A nanobody against a MIP18 family-like domain-containing protein

The site on this MIP18 family-like domain-containing protein poses a problem of mixed chemistry. Nonpolar side chains, mostly on helices, lie among charged and polar groups, so a binder has to cover greasy surface while leaving those groups with partners or access to water.

Target sequence: MENANPFVNEKTLPSHEIHLVDGKLAEITQKSIFEILRRIRDPEHPYNLEQLNIISLEDIGISELQDRTVLCSGGQPIKSIEVVFTPTVPHCSMAGIIGLSIIYQLLNFTQNHHIIVRIKENTHSTYQALNKQLSDKDRVLAAFENEGLVDVIESCIEGAMQFSGRSCEN

Starting nanobody: QVQLVESGGGLVQAGGSLRLSCVVSGSIDDYIAMGWYRQAPGKQRELVAAILSNGHTRYVDSVKGRFTISKDNAKKTVYLQMNSLKPEDTADYFCNLILDFLGEDEVWGQGTQVTVSS

A model of the two together, with the target as the first chain:
């Protein structure tokens, strides 16, 4: 289950300045979403998700679904944030925790968007089952009521809470 | 089929120490986290300390600096070292195991009583 010697990316992207309004991202972009996620700690290694190549900027999608068809039907555009991630090994036992940590952080800093978090196809031995579970909003929200699990998740996101100390002043 | 068996509770004077043990019996491939909870008479059960499968730990504020959670993966055992005990630490202590990332497969021990006299 554990990867004792993971690949660690030596070239990380520069920090992107973000702006918060009432604790939420003022702008929802690929770069701003990456900025709030990149420093989440892997539950099994002393490295963050960017350093382990678990997420990359290219794995983040921001969309307005059915922008033409929704507007034609008189509805408001449906906005989505999609994050695709890749565990360090195909048998990573903590892949679900990585997914929950990403969802938790997105809920902290965004609103009015559908959140889709999934494991990249064929990068984990049980990715289909894990992705079905991660997409089940009611079960995920129930998991966030579990004090023990939230402690695990908060230990992972602790370092990612520091990004705003400088970027919020502008 | 997975069971948790706690031991190490008892009566101790304030300022004393106890070490609780929780042994996991049965087959277990992987797990998310183990923890110690306590329940004093008339109160709700509360988290005391948790340890991830990778060794990361967390504590409730009232026990930081006095209690230490640790584990021995080879023995399938988690420990709670309780130092500088106070009467307020009197409670039933329960071991907990979370097996899946949604917390839907969760196992509890039967508990061990800790009584701290002044």
């Amino acid at each position: 289950m554990e990867n004792a010697n993971p690949f660690v990316n030596e070239k990380t992207l520069p920090s992107h300045e973000i702006h918060l309004v009432d604790g939420k991202l003022a702008e929802i972009t690929q770069k701003s979403i990456f900025e709030i996620l990149r420093r989440i700690r892997d539950p099994e290694h002393p490295y963050n998700l960017e350093q382990l190549n678990i997420i990359s900027l290219e794995d983040i999608g921001i969309s307005e679904l059915q922008d033409r068809t929704v507007l034609c039907s008189g509805g408001q555009p449906i906005k989505s944030i999609e994050v695709v991630f890749t565990p360090t090994v195909p048998h990573c036992s903590m892949a679900g925790i990585i997914g929950l940590s990403i969802i938790y952080q997105l809920l902290n800093f965004t609103q009015n968007h559908h959140i889709i978090v999934r494991i990249k196809e064929n990068t984990h031995s049980t990715y289909q089952a894990l992705n079905k579970q991660l997409s089940d909003k009611d079960r995920v929200l129930a998991a966030f009521e579990n004090e023990g699990l939230v402690d695990v998740i908060e230990s992972c996101i602790e370092g990612a809470m520091q990004f705003s100390g400088r970027s919020c002043e502008n | 089929q997975v069971q948790l068996v706690e031991s190490g509770g008892g009566l101790v004077q304030a300022g004393g120490s106890l070490r609780l043990s929780c042994v996991v019996s049965g087959s277990i491939d992987d797990y998310i986290a183990m923890g110690w909870y306590r329940q004093a008479p008339g109160k709700q059960r509360e988290l005391v300390a948790a340890i991830l499968s990778n060794g990361h730990t967390r504590y409730v504020d009232s026990v930081k600096g006095r209690f230490t959670i640790s584990k021995d993966n080879a023995k399938k055992t988690v420990y709670l070292q309780m130092n500088s005990l106070k009467p307020e630490d009197t409670a039933d202590y329960f071991c907990n195991l979370i097996l899946d990332f949604l917390g839907e497969d969760e196992v509890w021990g039967q508990g061990t009583q800790v009584t701290v006299s002044s």

All structures and outcomes here are computed predictions, with no experimental check. Numbering runs sequentially along each chain and follows no antibody scheme.

In the starting model, binder residues I98, F101 and L102 of CDR3 rest against the target's helices, and binder E104 pairs with target R139. CDR1 reaches target S93, M94 and I97, while CDR2 meets target P43, D151, V152 and E154. This design is the first running best, and each step makes its substitutions in whichever design then holds that place.

Step 1. In the L102I/E106Q variant, predicted recognition of the target is far poorer than in the running best. Binder L102 originally lies against target Q133, R139, V140 and A143, while E106, also in CDR3, only grazes target N146. The variant cannot be placed reliably, so its contacts are unknown. The more engaged L102 is the likelier source of the loss, though this pair alone cannot show it. Neither substitution is kept.

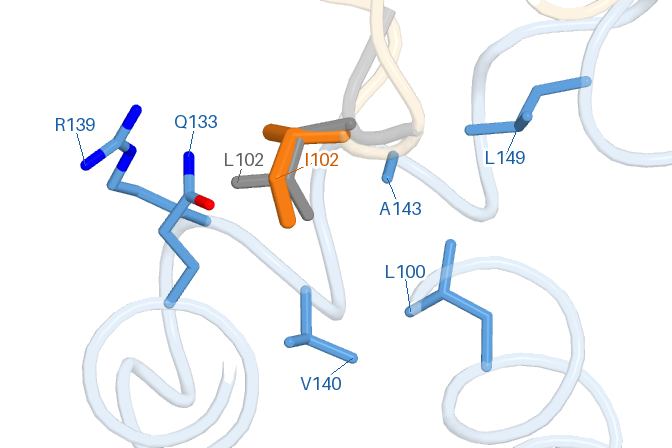
L102I is shown with the old side chain gray, the new one orange, and target residues including Q133, R139, V140 and A143 in blue. These views use one predicted model apiece and draw its polar contacts as dashes; a bond that most other predictions lack is treated as absent in the text.

Step 2. Versus the running best, R58Y/L102K is predicted to bind far worse. Binder R58 in CDR2 forms salt bridges with target D151 and E154, which tyrosine cannot reproduce. Lysine at 102 would bring a positive charge near target R139 and the nonpolar V140 and A143. Either could be costly, but no trustworthy complex emerges, and both are dropped.

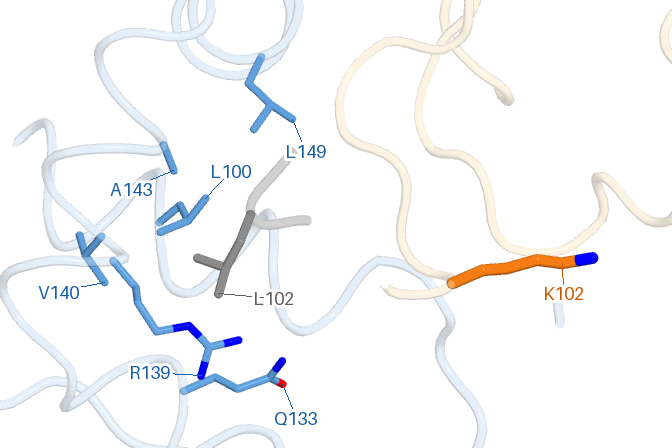
L102K, with the variant laid onto the earlier design's pose, is shown near target R139, V140 and A143.

Step 3. Put simply, I32T/L102Y makes the modelled binder stick less tightly. In CDR1, I32 contacts target M94 and I97, whereas the smaller, more polar threonine only brushes target I97 and L149. Binder Y102 keeps the leucine's neighbours and adds a hydrogen bond to the backbone of target Q133. Elsewhere, binder N54 gains contact with target M94 and the binder's G103 backbone hydrogen-bonds to target N146, but binder F101 loses target I97. Poorer nonpolar packing may outweigh the new bonds, and the pair is discarded.

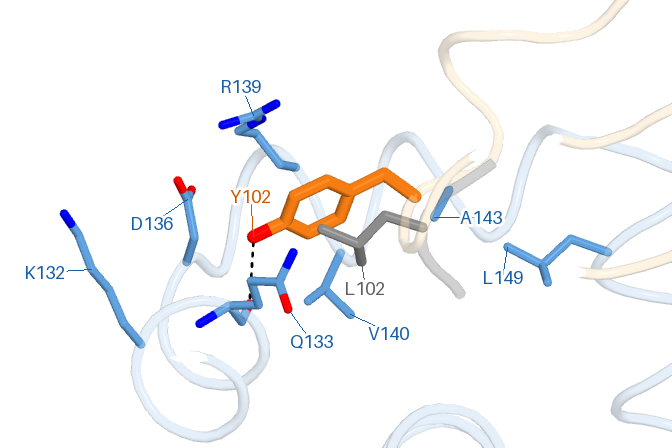
L102Y is shown among target Q133, D136, R139, V140 and A143.

Step 4. Following L102I alone, the binder is expected to hold the target far less tightly. The leucine's fit against target Q133, R139, V140 and A143 gives way to an uncertain placement, so this substitution is enough to produce a loss like that of step 1. Isoleucine is similar in size and greasiness but branches closer to the backbone, which suggests that shape matters here. L102 stays.

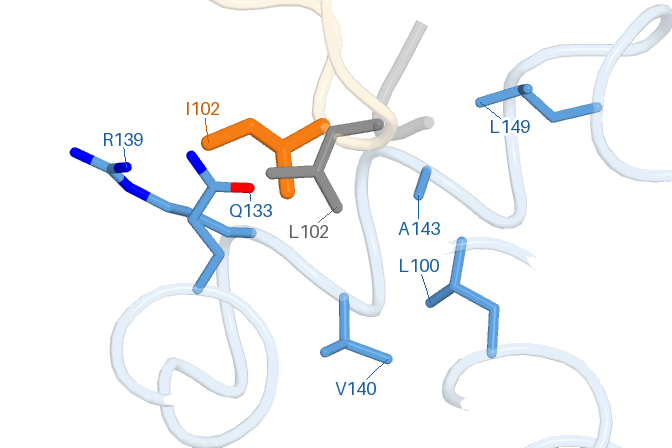
L102I is shown beside target Q133, R139, V140 and A143.

Step 5. Computed binding affinity following L102F turns out far lower. Phenylalanine puts a flat ring where leucine meets target V140 and A143, and no dependable binding arrangement results. Bulk alone is an incomplete explanation, since the tyrosine variant of step 3, which also carries I32T, stays docked and loses less. The contacts do not explain that difference. Leucine is retained.

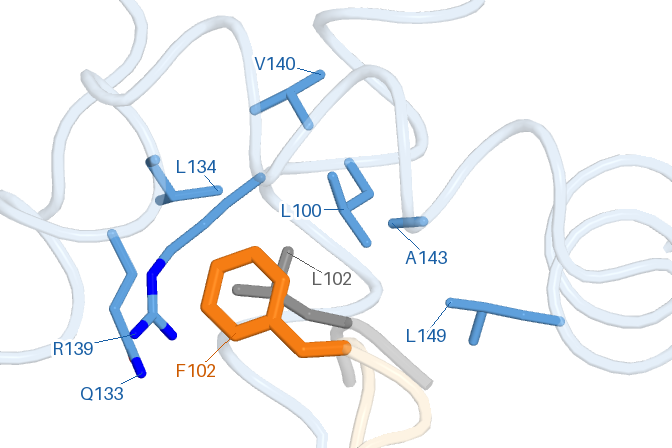
L102F is shown with target Q133, L134, R139, V140 and A143.

Step 6. The binder receives N54D/R58Y, and the predicted outcome for binding is a steep decline. In CDR2, N54 touches target P43 and hydrogen-bonds to its backbone, while R58 pairs with target D151 and E154. The substitutions add a negative charge and remove a positive one, plausibly a poor match for this acidic stretch. The variant's position is too uncertain to confirm that, and it is set aside.

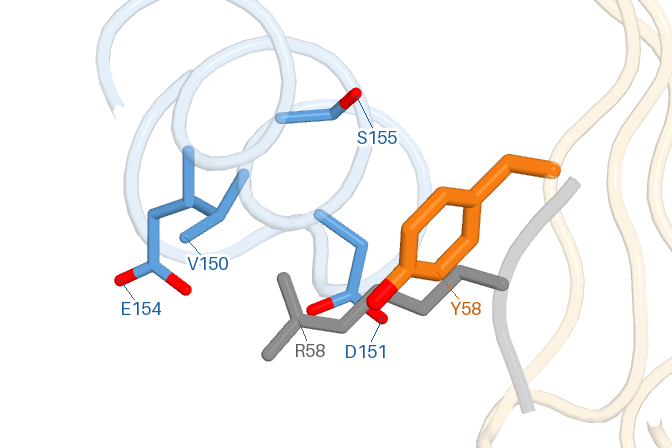
R58Y is shown near target D151, E154 and S155.

Step 7. In the I98L/D100R variant, modelled recognition of the target is much poorer. Within CDR3, I98 sits against target G148 and L149, and D100 makes only glancing contact with that same L149. Altered branching at 98 could spoil a close fit, and charge reversal at 100 could disturb the loop. With no reliable complex the cause stays open, and neither is carried forward.

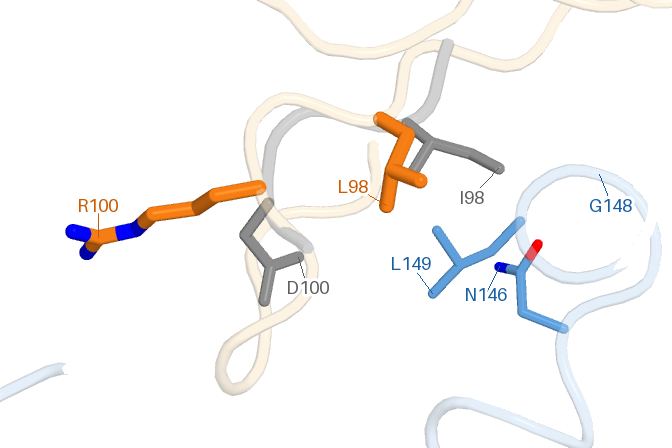
I98L/D100R is shown beside target N146, G148 and L149.

Step 8. Versus the running best, F101V/E104V binds far worse in the prediction. Binder F101 nestles among target G96, I97, L100, L130, Q133 and L134, and binder E104 forms a salt bridge with target R139. Valine has neither the reach of the ring nor the charge of the glutamate, so both interactions probably suffer. The variant finds no convincing placement and is dropped.

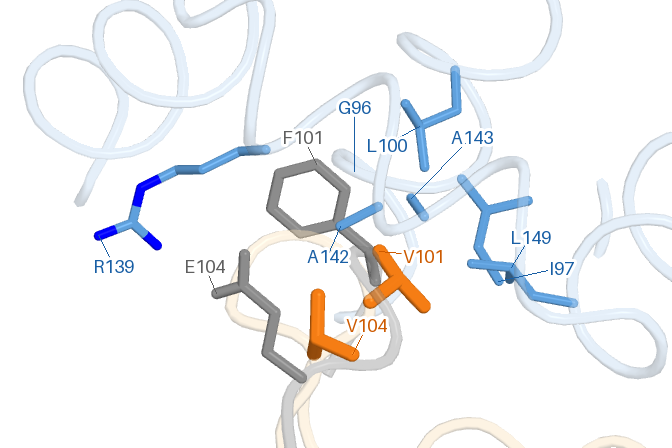
F101V/E104V is shown with target G96, I97, L100 and R139.

Step 9. Put simply, L52F/R58D is predicted to make the binder stick far less tightly. Binder L52 in CDR2 leans on target V152, close to where binder R58 pairs with target D151 and E154. Aspartate at 58 would face those acids with a like charge, and a ring at 52 might crowd the helix. Both remain inferences, since the new contacts cannot be assigned. The running best is unchanged.

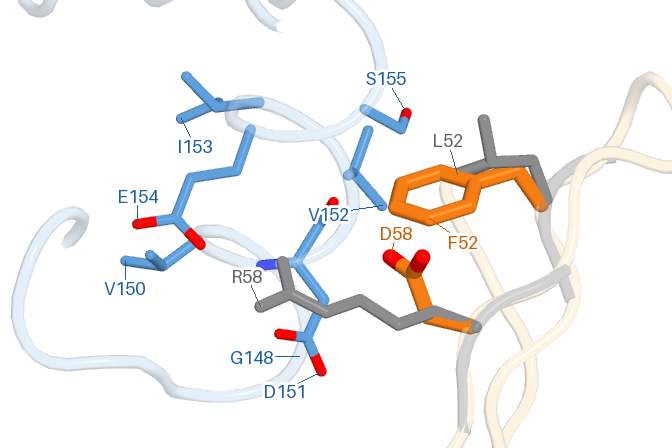
L52F/R58D, superimposed on the earlier design's pose, is shown near target D151, V152, E154 and S155.

Step 10. Following R58L/F101A, the binder is expected to bind much less tightly. Binder L58 touches target V152 and S155 in place of the arginine's salt bridges, and binder A101 reaches only target L149, giving up the pocket that the ring occupied. The nanobody shifts: its framework Y37 hydrogen-bonds to target D151, and its L52 meets target P43 and M94. Meanwhile, binder L102 loses target A143 and binder E104 loses its salt bridge to target R139. The new contacts apparently fail to compensate, and the pair is rejected.

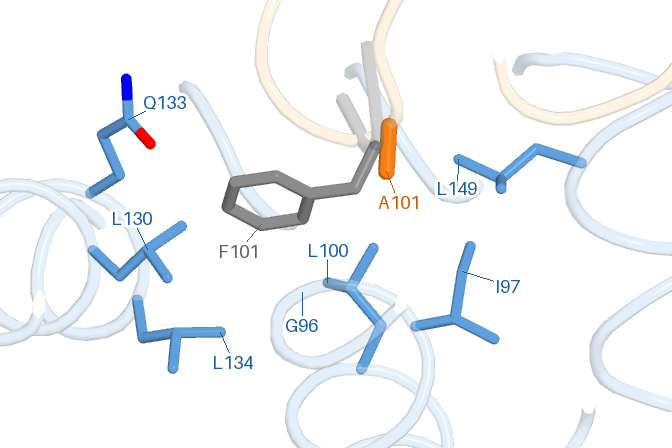
F101A is shown among target G96, I97, L100, L130, L134 and L149.

Step 11. Predicted affinity following D100S/L102V turns out far lower. Binder D100 hardly engages target L149, although it might help shape CDR3. Valine at 102 is shorter than leucine and branches as isoleucine does, so a poor fit against target V140 and A143 would be consistent with step 4. No credible complex is available, and the serine's share is unknown. Neither is kept.

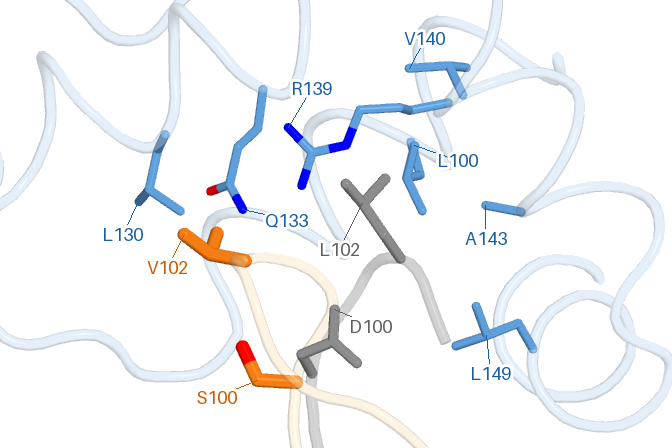
D100S/L102V, laid onto the earlier design's pose, is shown with target Q133, V140, A143 and L149.

Step 12. The substitutions I32L/E106H are made, and the computed outcome for binding is a large decline. Binder I32 lies against target M94 and I97, while binder E106 sits at the margin by target N146. Position 32 may be sensitive to branching, but histidine at 106 could also be responsible, and the variant's docking is too uncertain to say. Both are discarded.

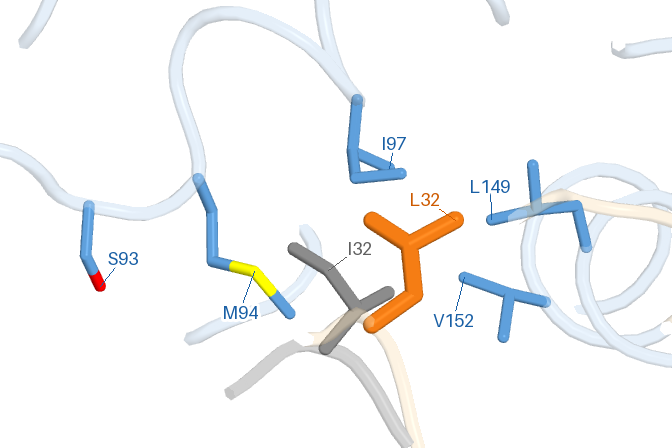
I32L, superimposed on the earlier design's pose, is shown near target S93, M94 and I97.

Step 13. In the I98F/L102N variant, recognition is predicted to be far poorer than in the running best. Phenylalanine needs more room than binder I98 takes against target G148 and L149. Asparagine is shaped roughly like binder L102 but would offer a polar amide to target V140 and A143. Either mismatch could explain why no reliable complex appears, and the pair is dropped.

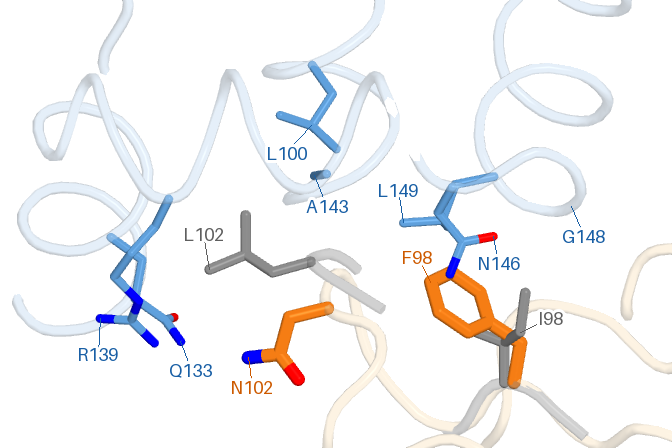
I98F/L102N, laid onto the earlier design's pose, is shown with target Q133, R139, A143, G148 and L149.

Step 14. Versus the running best, F101Y is predicted to bind worse. The ring still contacts target G96, I97, L100, L130 and Q133, and gains a hydrogen bond to Q133, but contact with target L134 disappears. Burying a hydroxyl in this largely nonpolar pocket probably costs more than the bond returns. F101 stays.

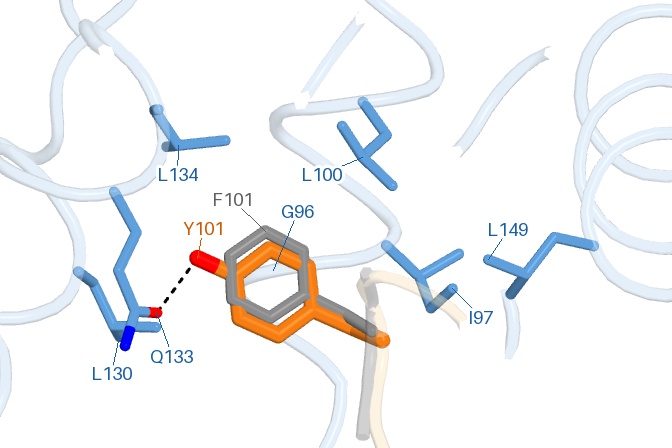
F101Y is shown among target I97, L100, L130, Q133 and L134.

Step 15. Put simply, L52Q makes the modelled binder stick more tightly. Like the leucine, glutamine at this CDR2 position rests against target V152, and it adds a hydrogen bond to target S155. Its methylene groups and amide tip seem to suit a helix face where nonpolar and polar residues adjoin. Unlike in step 14, the substituted residue gains a bond without giving up a packing partner. The L52Q variant becomes the running best.

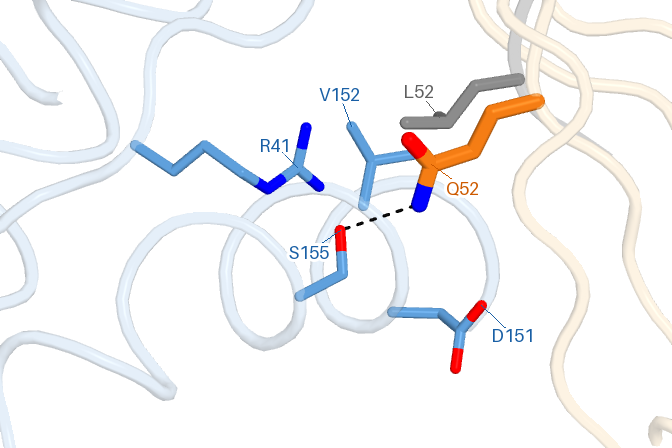
L52Q is shown with target R41, D151, V152 and S155.

Step 16. Following L102F/E104L, the binder is expected to bind far less tightly. In the running best, binder L102 contacts target Q133, R139 and V140, and binder E104 pairs with that arginine. Leucine at 104 cannot form a salt bridge, and L102F is already damaging alone in step 5, so the separate cost of E104L is unknown. The variant cannot be docked with confidence and is set aside.

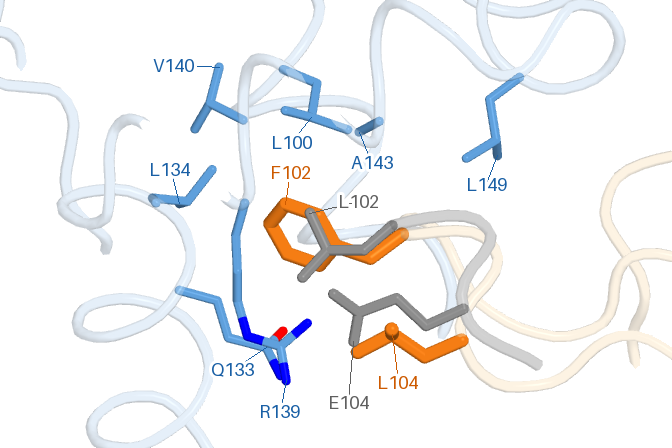
L102F/E104L is shown near target Q133, R139, V140 and A143.

Step 17. Computed affinity following N54S/E106Q turns out higher. In the running best, binder N54 hydrogen-bonds to the backbone of target P43, and binder E106 now hydrogen-bonds to target N146. Both bonds go: the serine only skims target P43 and E44, and the glutamine only skims target N146. Binder R58 gains contact with target S155, but the contacts do not readily explain the improvement. Removing a negative charge near an acidic part of the target may help, although neither substitution is tested alone. Both join L52Q in the running best.

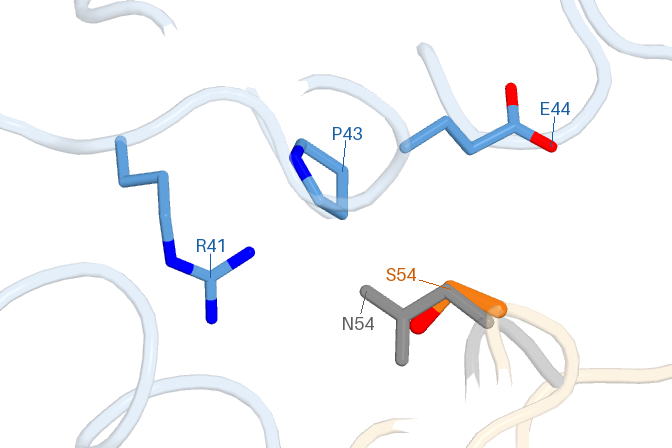
N54S is shown beside target R41, P43 and E44.

Step 18. The binder receives H56N, and the predicted outcome for binding is essentially no change. In CDR2, H56 lightly touches target R41 and S155, and asparagine keeps only the faint contact with R41. Neither side chain appears to contribute much at this edge of the interface. The running best keeps H56.

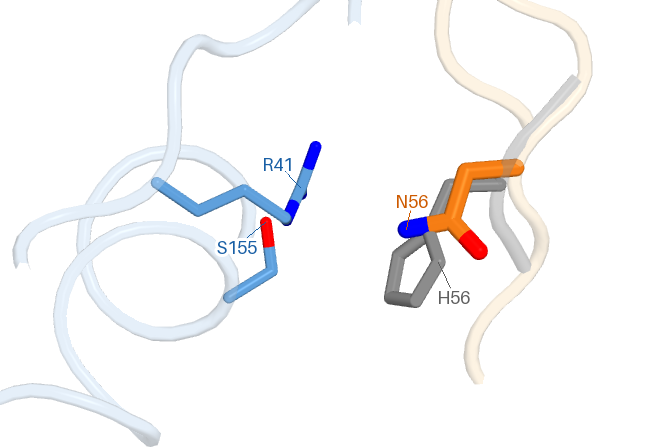
H56N is shown with target R41 and S155.

The best design overall is that of step 17, carrying L52Q/N54S/E106Q. It is predicted to bind far better than the start, and its interface is modelled with confidence.

Final nanobody: QVQLVESGGGLVQAGGSLRLSCVVSGSIDDYIAMGWYRQAPGKQRELVAAIQSSGHTRYVDSVKGRFTISKDNAKKTVYLQMNSLKPEDTADYFCNLILDFLGEDQVWGQGTQVTVSS

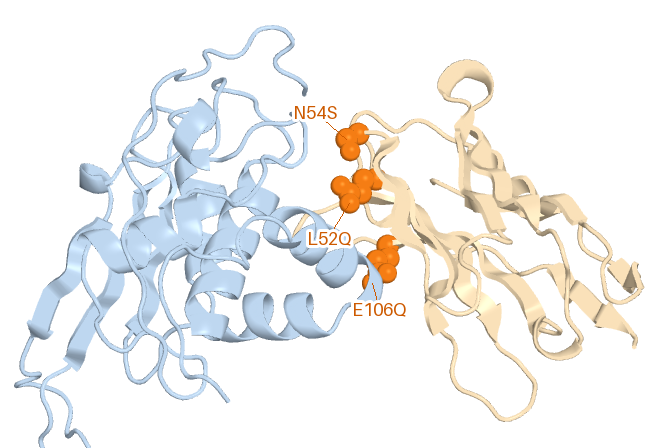
The whole final complex is shown with the target pale blue, the binder pale orange, and the side chains changed by L52Q/N54S/E106Q as orange spheres.

The predictions favor a closely fitted nonpolar core in CDR3. Binder position 101 does best with phenylalanine, in the pocket lined by target I97, L100, L130 and L134, and position 102 with leucine, against target Q133, R139, V140 and A143. Single substitutions support both preferences. Binder I32 against target M94 and I97, and binder I98 against target G148 and L149, also look worth keeping, though they are changed only in pairs.

Around that core, the predictions favor matching charges and polar groups. In the final model, binder R58 forms salt bridges with target D151 and E158, and binder E104 with target R139, with their importance again inferred from paired substitutions. Glutamine at binder 52 serves both target V152 and S155. The binder's framework also takes part, with Y37 hydrogen-bonded to the backbone of target G148 and L47 against target E147 and D151. At the binder's rim, S54 and Q106 are favored together, and position 56 accepts histidine or asparagine. The predictions argue against reshaping binder L102, even to its isomer, shrinking F101 or adding a hydroxyl to it, removing the charges at 58 and 104, and trading core packing for an extra hydrogen bond.